Side-chain preferences of a minibinder against a bacterial chitin-binding type-2 domain-containing protein

The site on this bacterial chitin-binding type-2 domain-containing protein posed a mixed chemical problem. Leucine, isoleucine and tyrosine side chains on its helices lay beside loops rich in charged residues, so a binder had to cover nonpolar surface while accommodating polar groups that are costly to remove from water.

Target sequence: MEDFWEGKTPCWIILGCSKYVYLNCPAYQNREKPCWEHESTQCEKLIGIKKECKDCKVFSLYYKFSDKF

Starting minibinder, 91 residues: SMKKFLADISVDGKVFRAEIFVDKDGYIVKLLGVKKKDFSLAQSIMMNANKVAKLFEDDPKMTEEEMFKLMKKEIKKDLKAKVEITWRLLN

The binder's second and third strands and the loop between them met the target around Y20, and the third strand also reached target L46. The following loop and first helix faced target L15, I47, I49 and their neighbours. Each design was compared with the parent, meaning the best design up to that point. All structures and binding outcomes were computational estimates, and none was measured.

1. G26F/K36N/F39E altered the binder's third strand, the following loop and the first helix. G26 had grazed target S18 and Y20, K36 had grazed target I49 and E52, and F39 had rested against target I47, I49, K51 and E52. In silico, the mutations lowered affinity sharply. E39 hydrogen-bonded to the backbone of target E52 and C53 but left I47, while F26 met target Y20 in place of binder D23 and D25. Either change could have contributed, and the parent was kept.

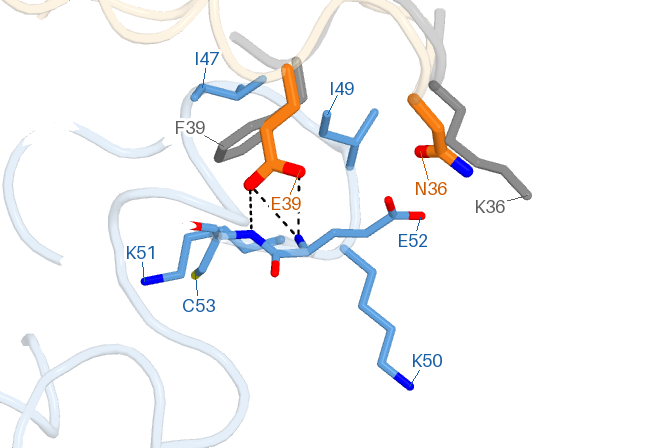
F39E and K36N beside target I47, I49, E52 and C53, with old side chains gray, new ones orange and target residues blue. Only one of the repeated predictions is pictured each time, with dashes for its possible hydrogen bonds; only those that persist from model to model count as bonds in the text.

2. I28V/V29N/K36R changed two third-strand residues and the loop lysine. I28 had covered target Y20, V21 and L46, whereas V29 had only brushed L46. The variant was predicted to bind less strongly than the parent. N29 hydrogen-bonded to target S18 and R36 reached target E52, but V28 made no lasting contact. The new interactions may not have repaid the lost nonpolar packing.

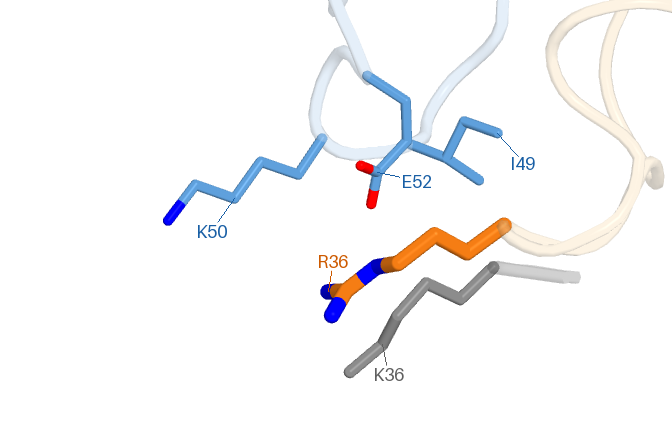
K36R with target I49, K50 and E52.

3. K36I replaced only the loop lysine at the fringe of target I49 and E52. Binding was expected to be essentially untouched, and the parent stayed. I36 merely brushed target I49, suggesting that this position was too peripheral for a hydrophobic side chain to bury much surface.

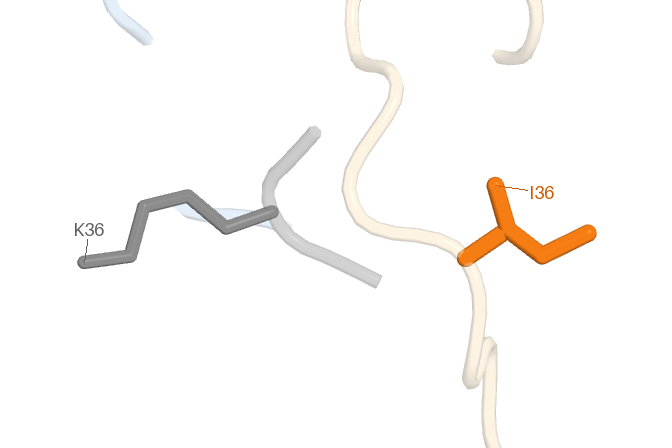
K36I, with the old binder laid onto the new pose and no target residue near enough to draw.

4. D23W/S40H changed a second-strand aspartate that had hydrogen-bonded to target Y20 and a helix serine that had skimmed target D55. Computed affinity stayed about the same, and neither mutation was retained. W23 lay against target Y20 and H40 against target D55. Binder D25 gained a hydrogen bond to target Y20 and a salt bridge to K19, while binder I28 lost target Y20 and V21. Gains and losses apparently cancelled.

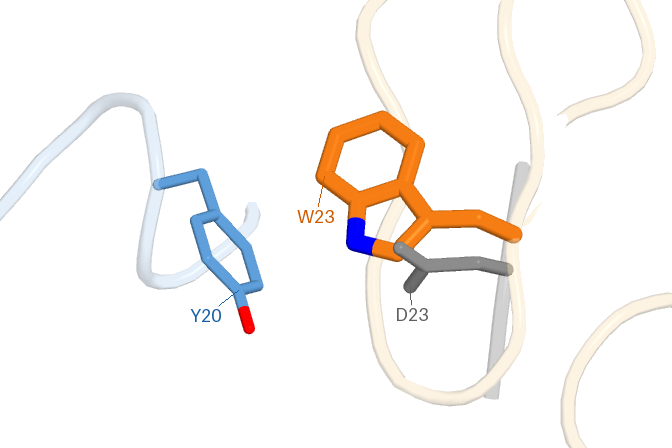
D23W with target Y20.

5. G26P/M46D replaced the strand glycine near target Y20 and a helix methionine that had covered target L46 and I47. The variant was modelled as binding less strongly than the parent. D46 remained against both nonpolar residues, where a carboxylate would probably be costly to desolvate. P26 touched target Y20, but binder D23 and I28 no longer did, so either mutation could have been responsible.

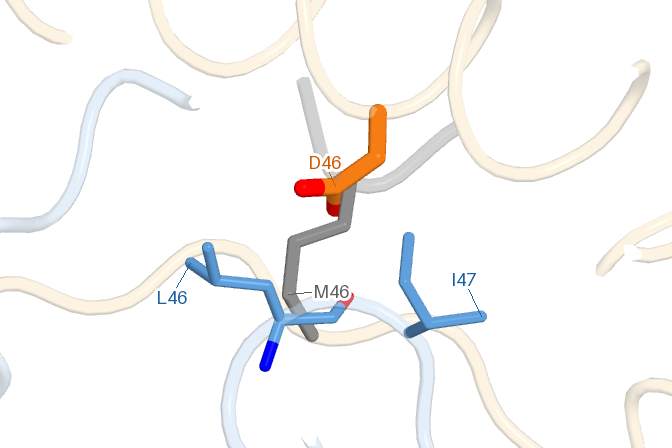
M46D with target L46 and I47.

6. V34I/F39Y/Q43R altered the loop and first helix. V34 and F39 had shared target I47 and I49, and Q43 had touched target L15 and C56. Binding was predicted to improve, and this design became the parent. I34 and Y39 kept their predecessors' partners, R43 lay against target L15 and I47, and binder D78 gained a salt bridge to target K57. Preserved packing plus a new charge pair may have helped, although no single mutation could be credited.

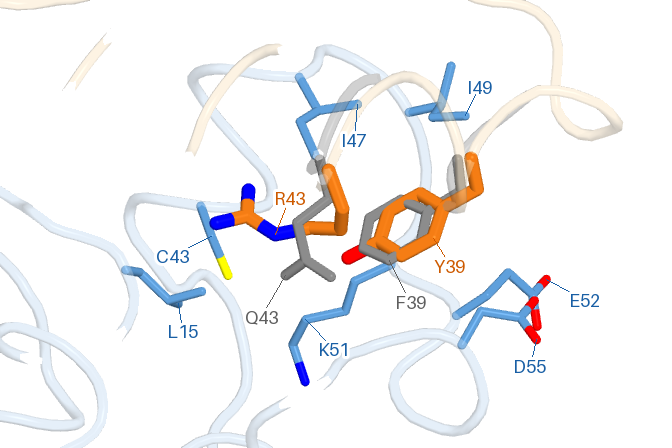
F39Y and Q43R with target L15, I47, I49, E52 and D55.

7. Y39K/F56Y changed two first-helix residues. Y39 had spanned target I47, I49, K51 and E52, while F56 had no stable partner on the target. In silico, affinity fell steeply. K39 formed a salt bridge to target E52 but gave up I47 and K51, and the bridge from binder D78 to target K57 disappeared. Lysine seemed a poor substitute for the ring, though F56Y could also have contributed.

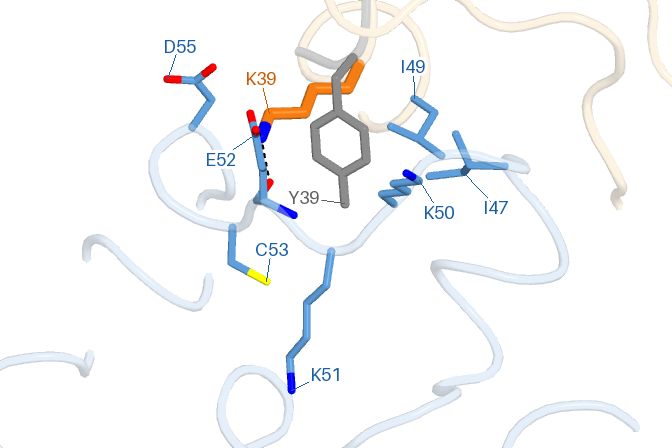
Y39K with target I47, I49, K51 and E52.

8. G26D/Y39K paired the same replacement of the ring on target I47 and I49 with a mutation of the glycine bordering target S18 and Y20. The variant was predicted to bind far less strongly than the parent. It could not be placed reliably on the target, so no contacts were available to explain the loss.

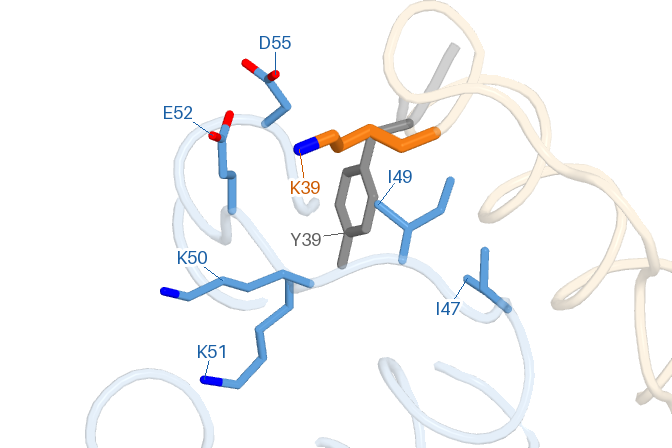
Y39K with target I47, I49, E52 and D55.

9. L31F enlarged a third-strand residue that had touched target I47 and shared a backbone hydrogen bond with target L46. Binding was expected to improve, and the mutation was carried forward. F31 kept both interactions, while binder Y39, A42 and R43 gained contacts with target K50, I47 and C43, respectively. The larger ring may have settled the helix more favorably, even though binder K36 lost a salt bridge to target E52 and binder M46 left target L46.

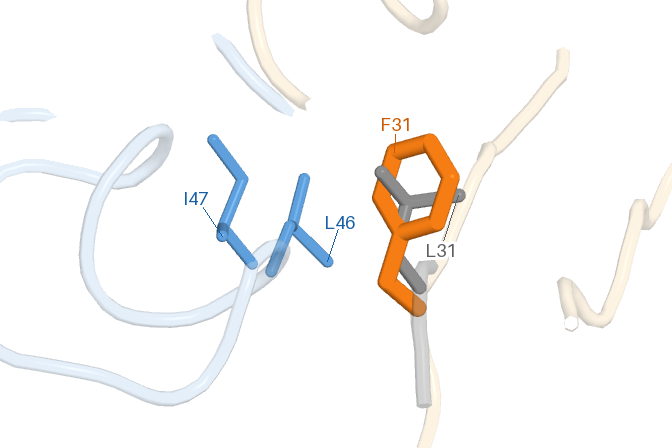
L31F with target L46 and I47.

10. D23K/K30T reversed the charge of the strand residue hydrogen-bonded to target Y20 and shortened a strand lysine that had lain on target L46. Computed affinity dropped sharply. No dependable bound arrangement emerged. Disruption of either contact was plausible, but the two effects could not be separated.

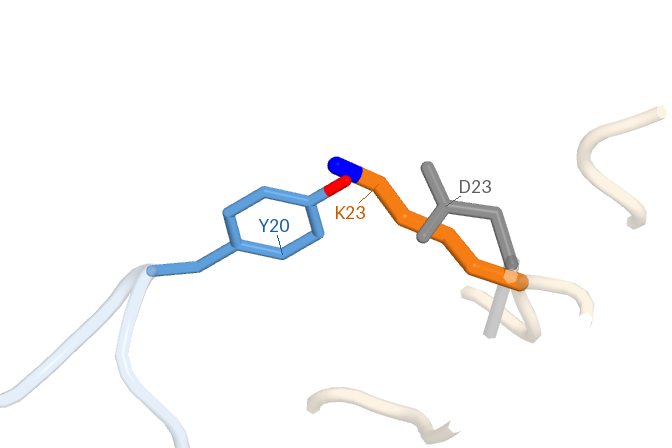
D23K with target Y20, the variant laid onto the earlier design's pose.

11. I34M put a flexible, unbranched side chain at the loop position covering target I47 and I49. The variant was predicted to bind about as strongly as the parent and was not adopted. M34 touched the same isoleucines, and binder Y39 additionally reached target E44. The position appeared to accept nonpolar side chains of differing shape.

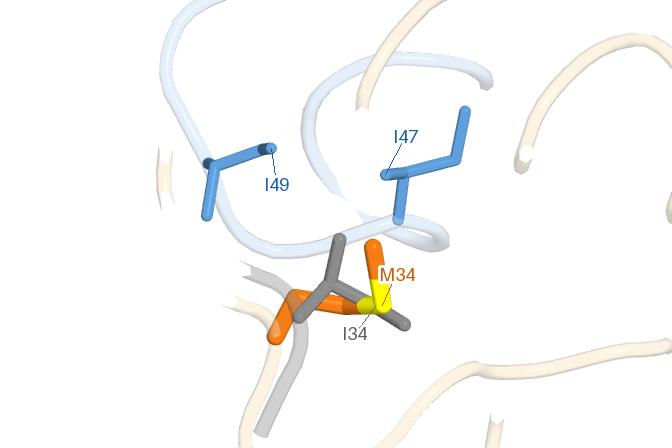
I34M with target I47 and I49.

12. G33D/S40A/R43Q changed a loop glycine without a steady partner, the serine skimming target E52 and D55, and the arginine then lying on target C43, I47 and C56. Binding was expected to be compromised. A40 met target D55, Q43 hydrogen-bonded to the backbone of target K57, and D33 found no partner. Binder I34 lost target I49, and binder Y39 lost target K50 and E52, which may have outweighed the gains.

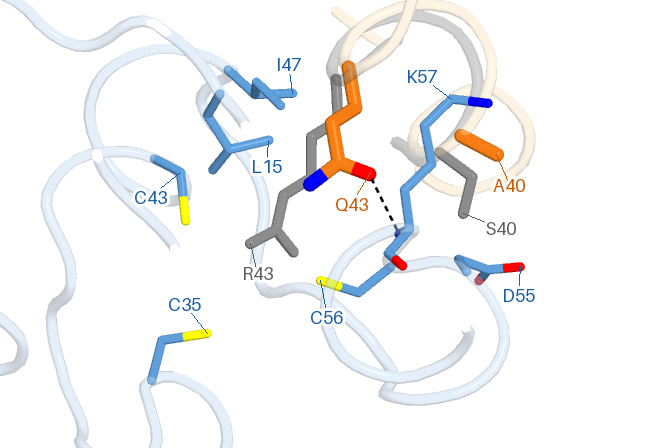
R43Q and S40A with target L15, C43, I47, D55, C56 and K57.

13. Y39K alone replaced the helix tyrosine, which now spanned target I47 and I49 through E52. In silico, the mutation lowered affinity. K39 again paired with target E52 and kept I49, but lost the other partners, and binder I34, A42 and R43 each shed a contact. This isolated mutation suggested that a salt bridge could not replace the broad packing of an aromatic ring.

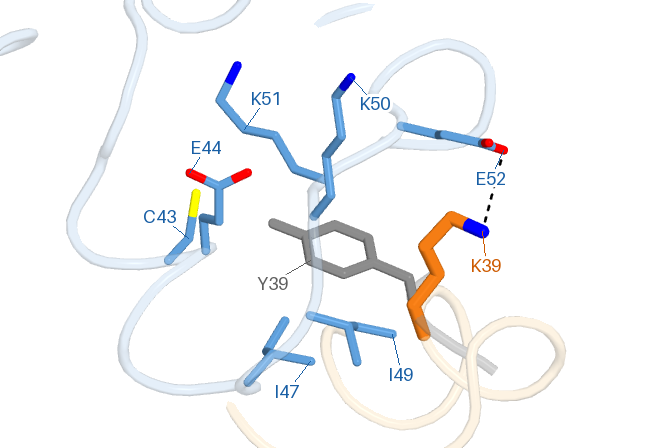
Y39K with target C43, I47, I49, K50, K51 and E52.

14. I34V/K80G restored the starting valine over target I47 and I49 and removed a loop lysine that had no lasting target contact. The variant was predicted to bind more strongly than the parent and replaced it. V34 kept both isoleucines, and G80 remained unengaged. Binder Y39 gained a hydrogen bond to the backbone of target C43, and binder S40 gained one to target D55. A small shift of the helix may have been responsible, but the contacts did not reveal which mutation caused it.

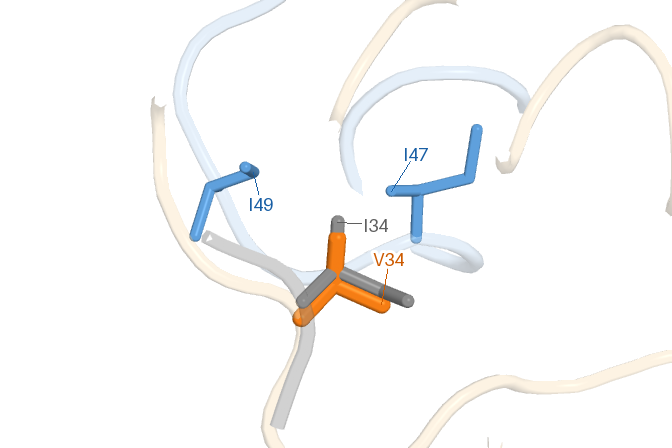
I34V with target I47 and I49.

15. D25T/Y39D changed the loop aspartate resting on target Y20 and the tyrosine contacting target C43, I47 and I49 through E52. Binding was predicted to be severely compromised. The model gave no trustworthy placement. A short, acidic side chain at binder position 39 would probably cover the isoleucines poorly and repel target E52, although D25T was not tested separately.

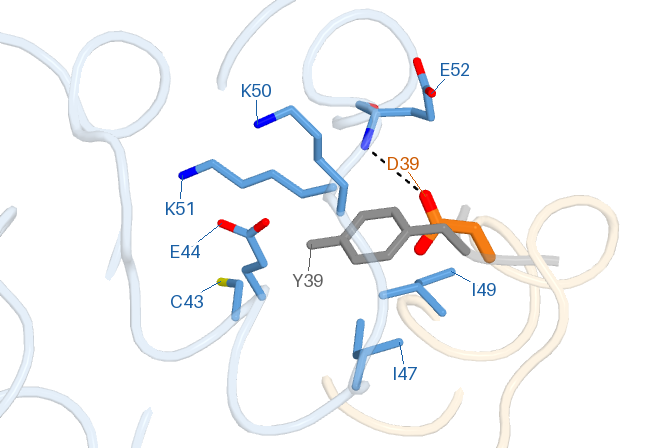
Y39D with target C43, E44, I47, I49 and E52.

16. D8N/Y39K neutralized a first-strand aspartate without a steady target contact and replaced the tyrosine bonded to target C43. Computed affinity fell greatly. K39 bridged to target E52 but lacked the hydrogen bond and most of the ring's packing. Binder V34, S40 and A42 also lost interactions, which a further salt bridge, from binder K36 to target E52, apparently did not offset.

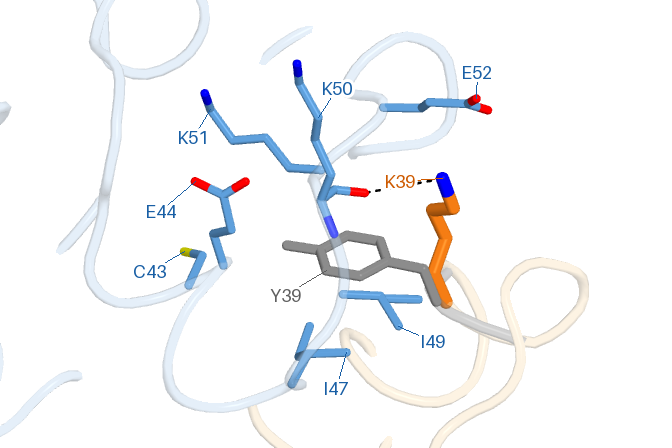
Y39K with target C43, E44, I47, I49 and E52.

17. A42F enlarged a first-helix alanine that had sat against target I47. The variant was predicted to bind far less strongly than the parent. Its position on the target was left uncertain. Because a methyl group already reached target I47, a phenyl ring probably had no room there, however suitable its nonpolar character.

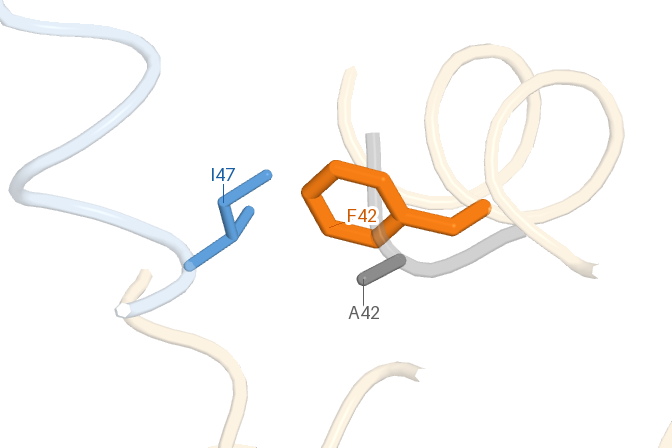
A42F with target I47.

Design 14 was the best overall, with a confidently modelled interface and much stronger predicted binding than the start. It carried L31F/F39Y/Q43R/K80G, position 34 having returned to valine.

Final sequence: SMKKFLADISVDGKVFRAEIFVDKDGYIVKFLGVKKKDYSLARSIMMNANKVAKLFEDDPKMTEEEMFKLMKKEIKKDLGAKVEITWRLLN

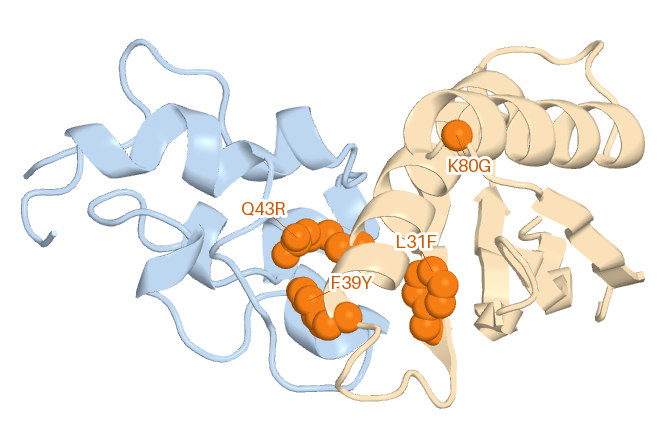
The final complex, with the target pale blue, the binder pale orange and side chains that differ from the start as orange spheres.

The predictions favored close nonpolar coverage of target L46, I47 and I49, bordered by hydrogen bonds. The clearest preference was an aromatic ring at binder position 39, where tyrosine could also bond to the target backbone. Around it, they favored phenylalanine at 31, a small residue at 42 and a modest hydrophobic one at 34. Binder I28 and M46 supplied further packing, and binder S40 and R43 engaged target D55, the arginine through a salt bridge, although these four were only changed in combinations. At the other edge, binder D23, Y27 and N50 hydrogen-bonded to target Y20 and the nearby L15 to S18 segment.

The predictions disfavored charged residues at binder position 39 and bulk at 42. With less certainty, they also argued against replacing binder G26, shortening I28, placing an acid at 46 or combining D23K with K30T. New polar contacts generally did not compensate for lost packing on the target's isoleucines.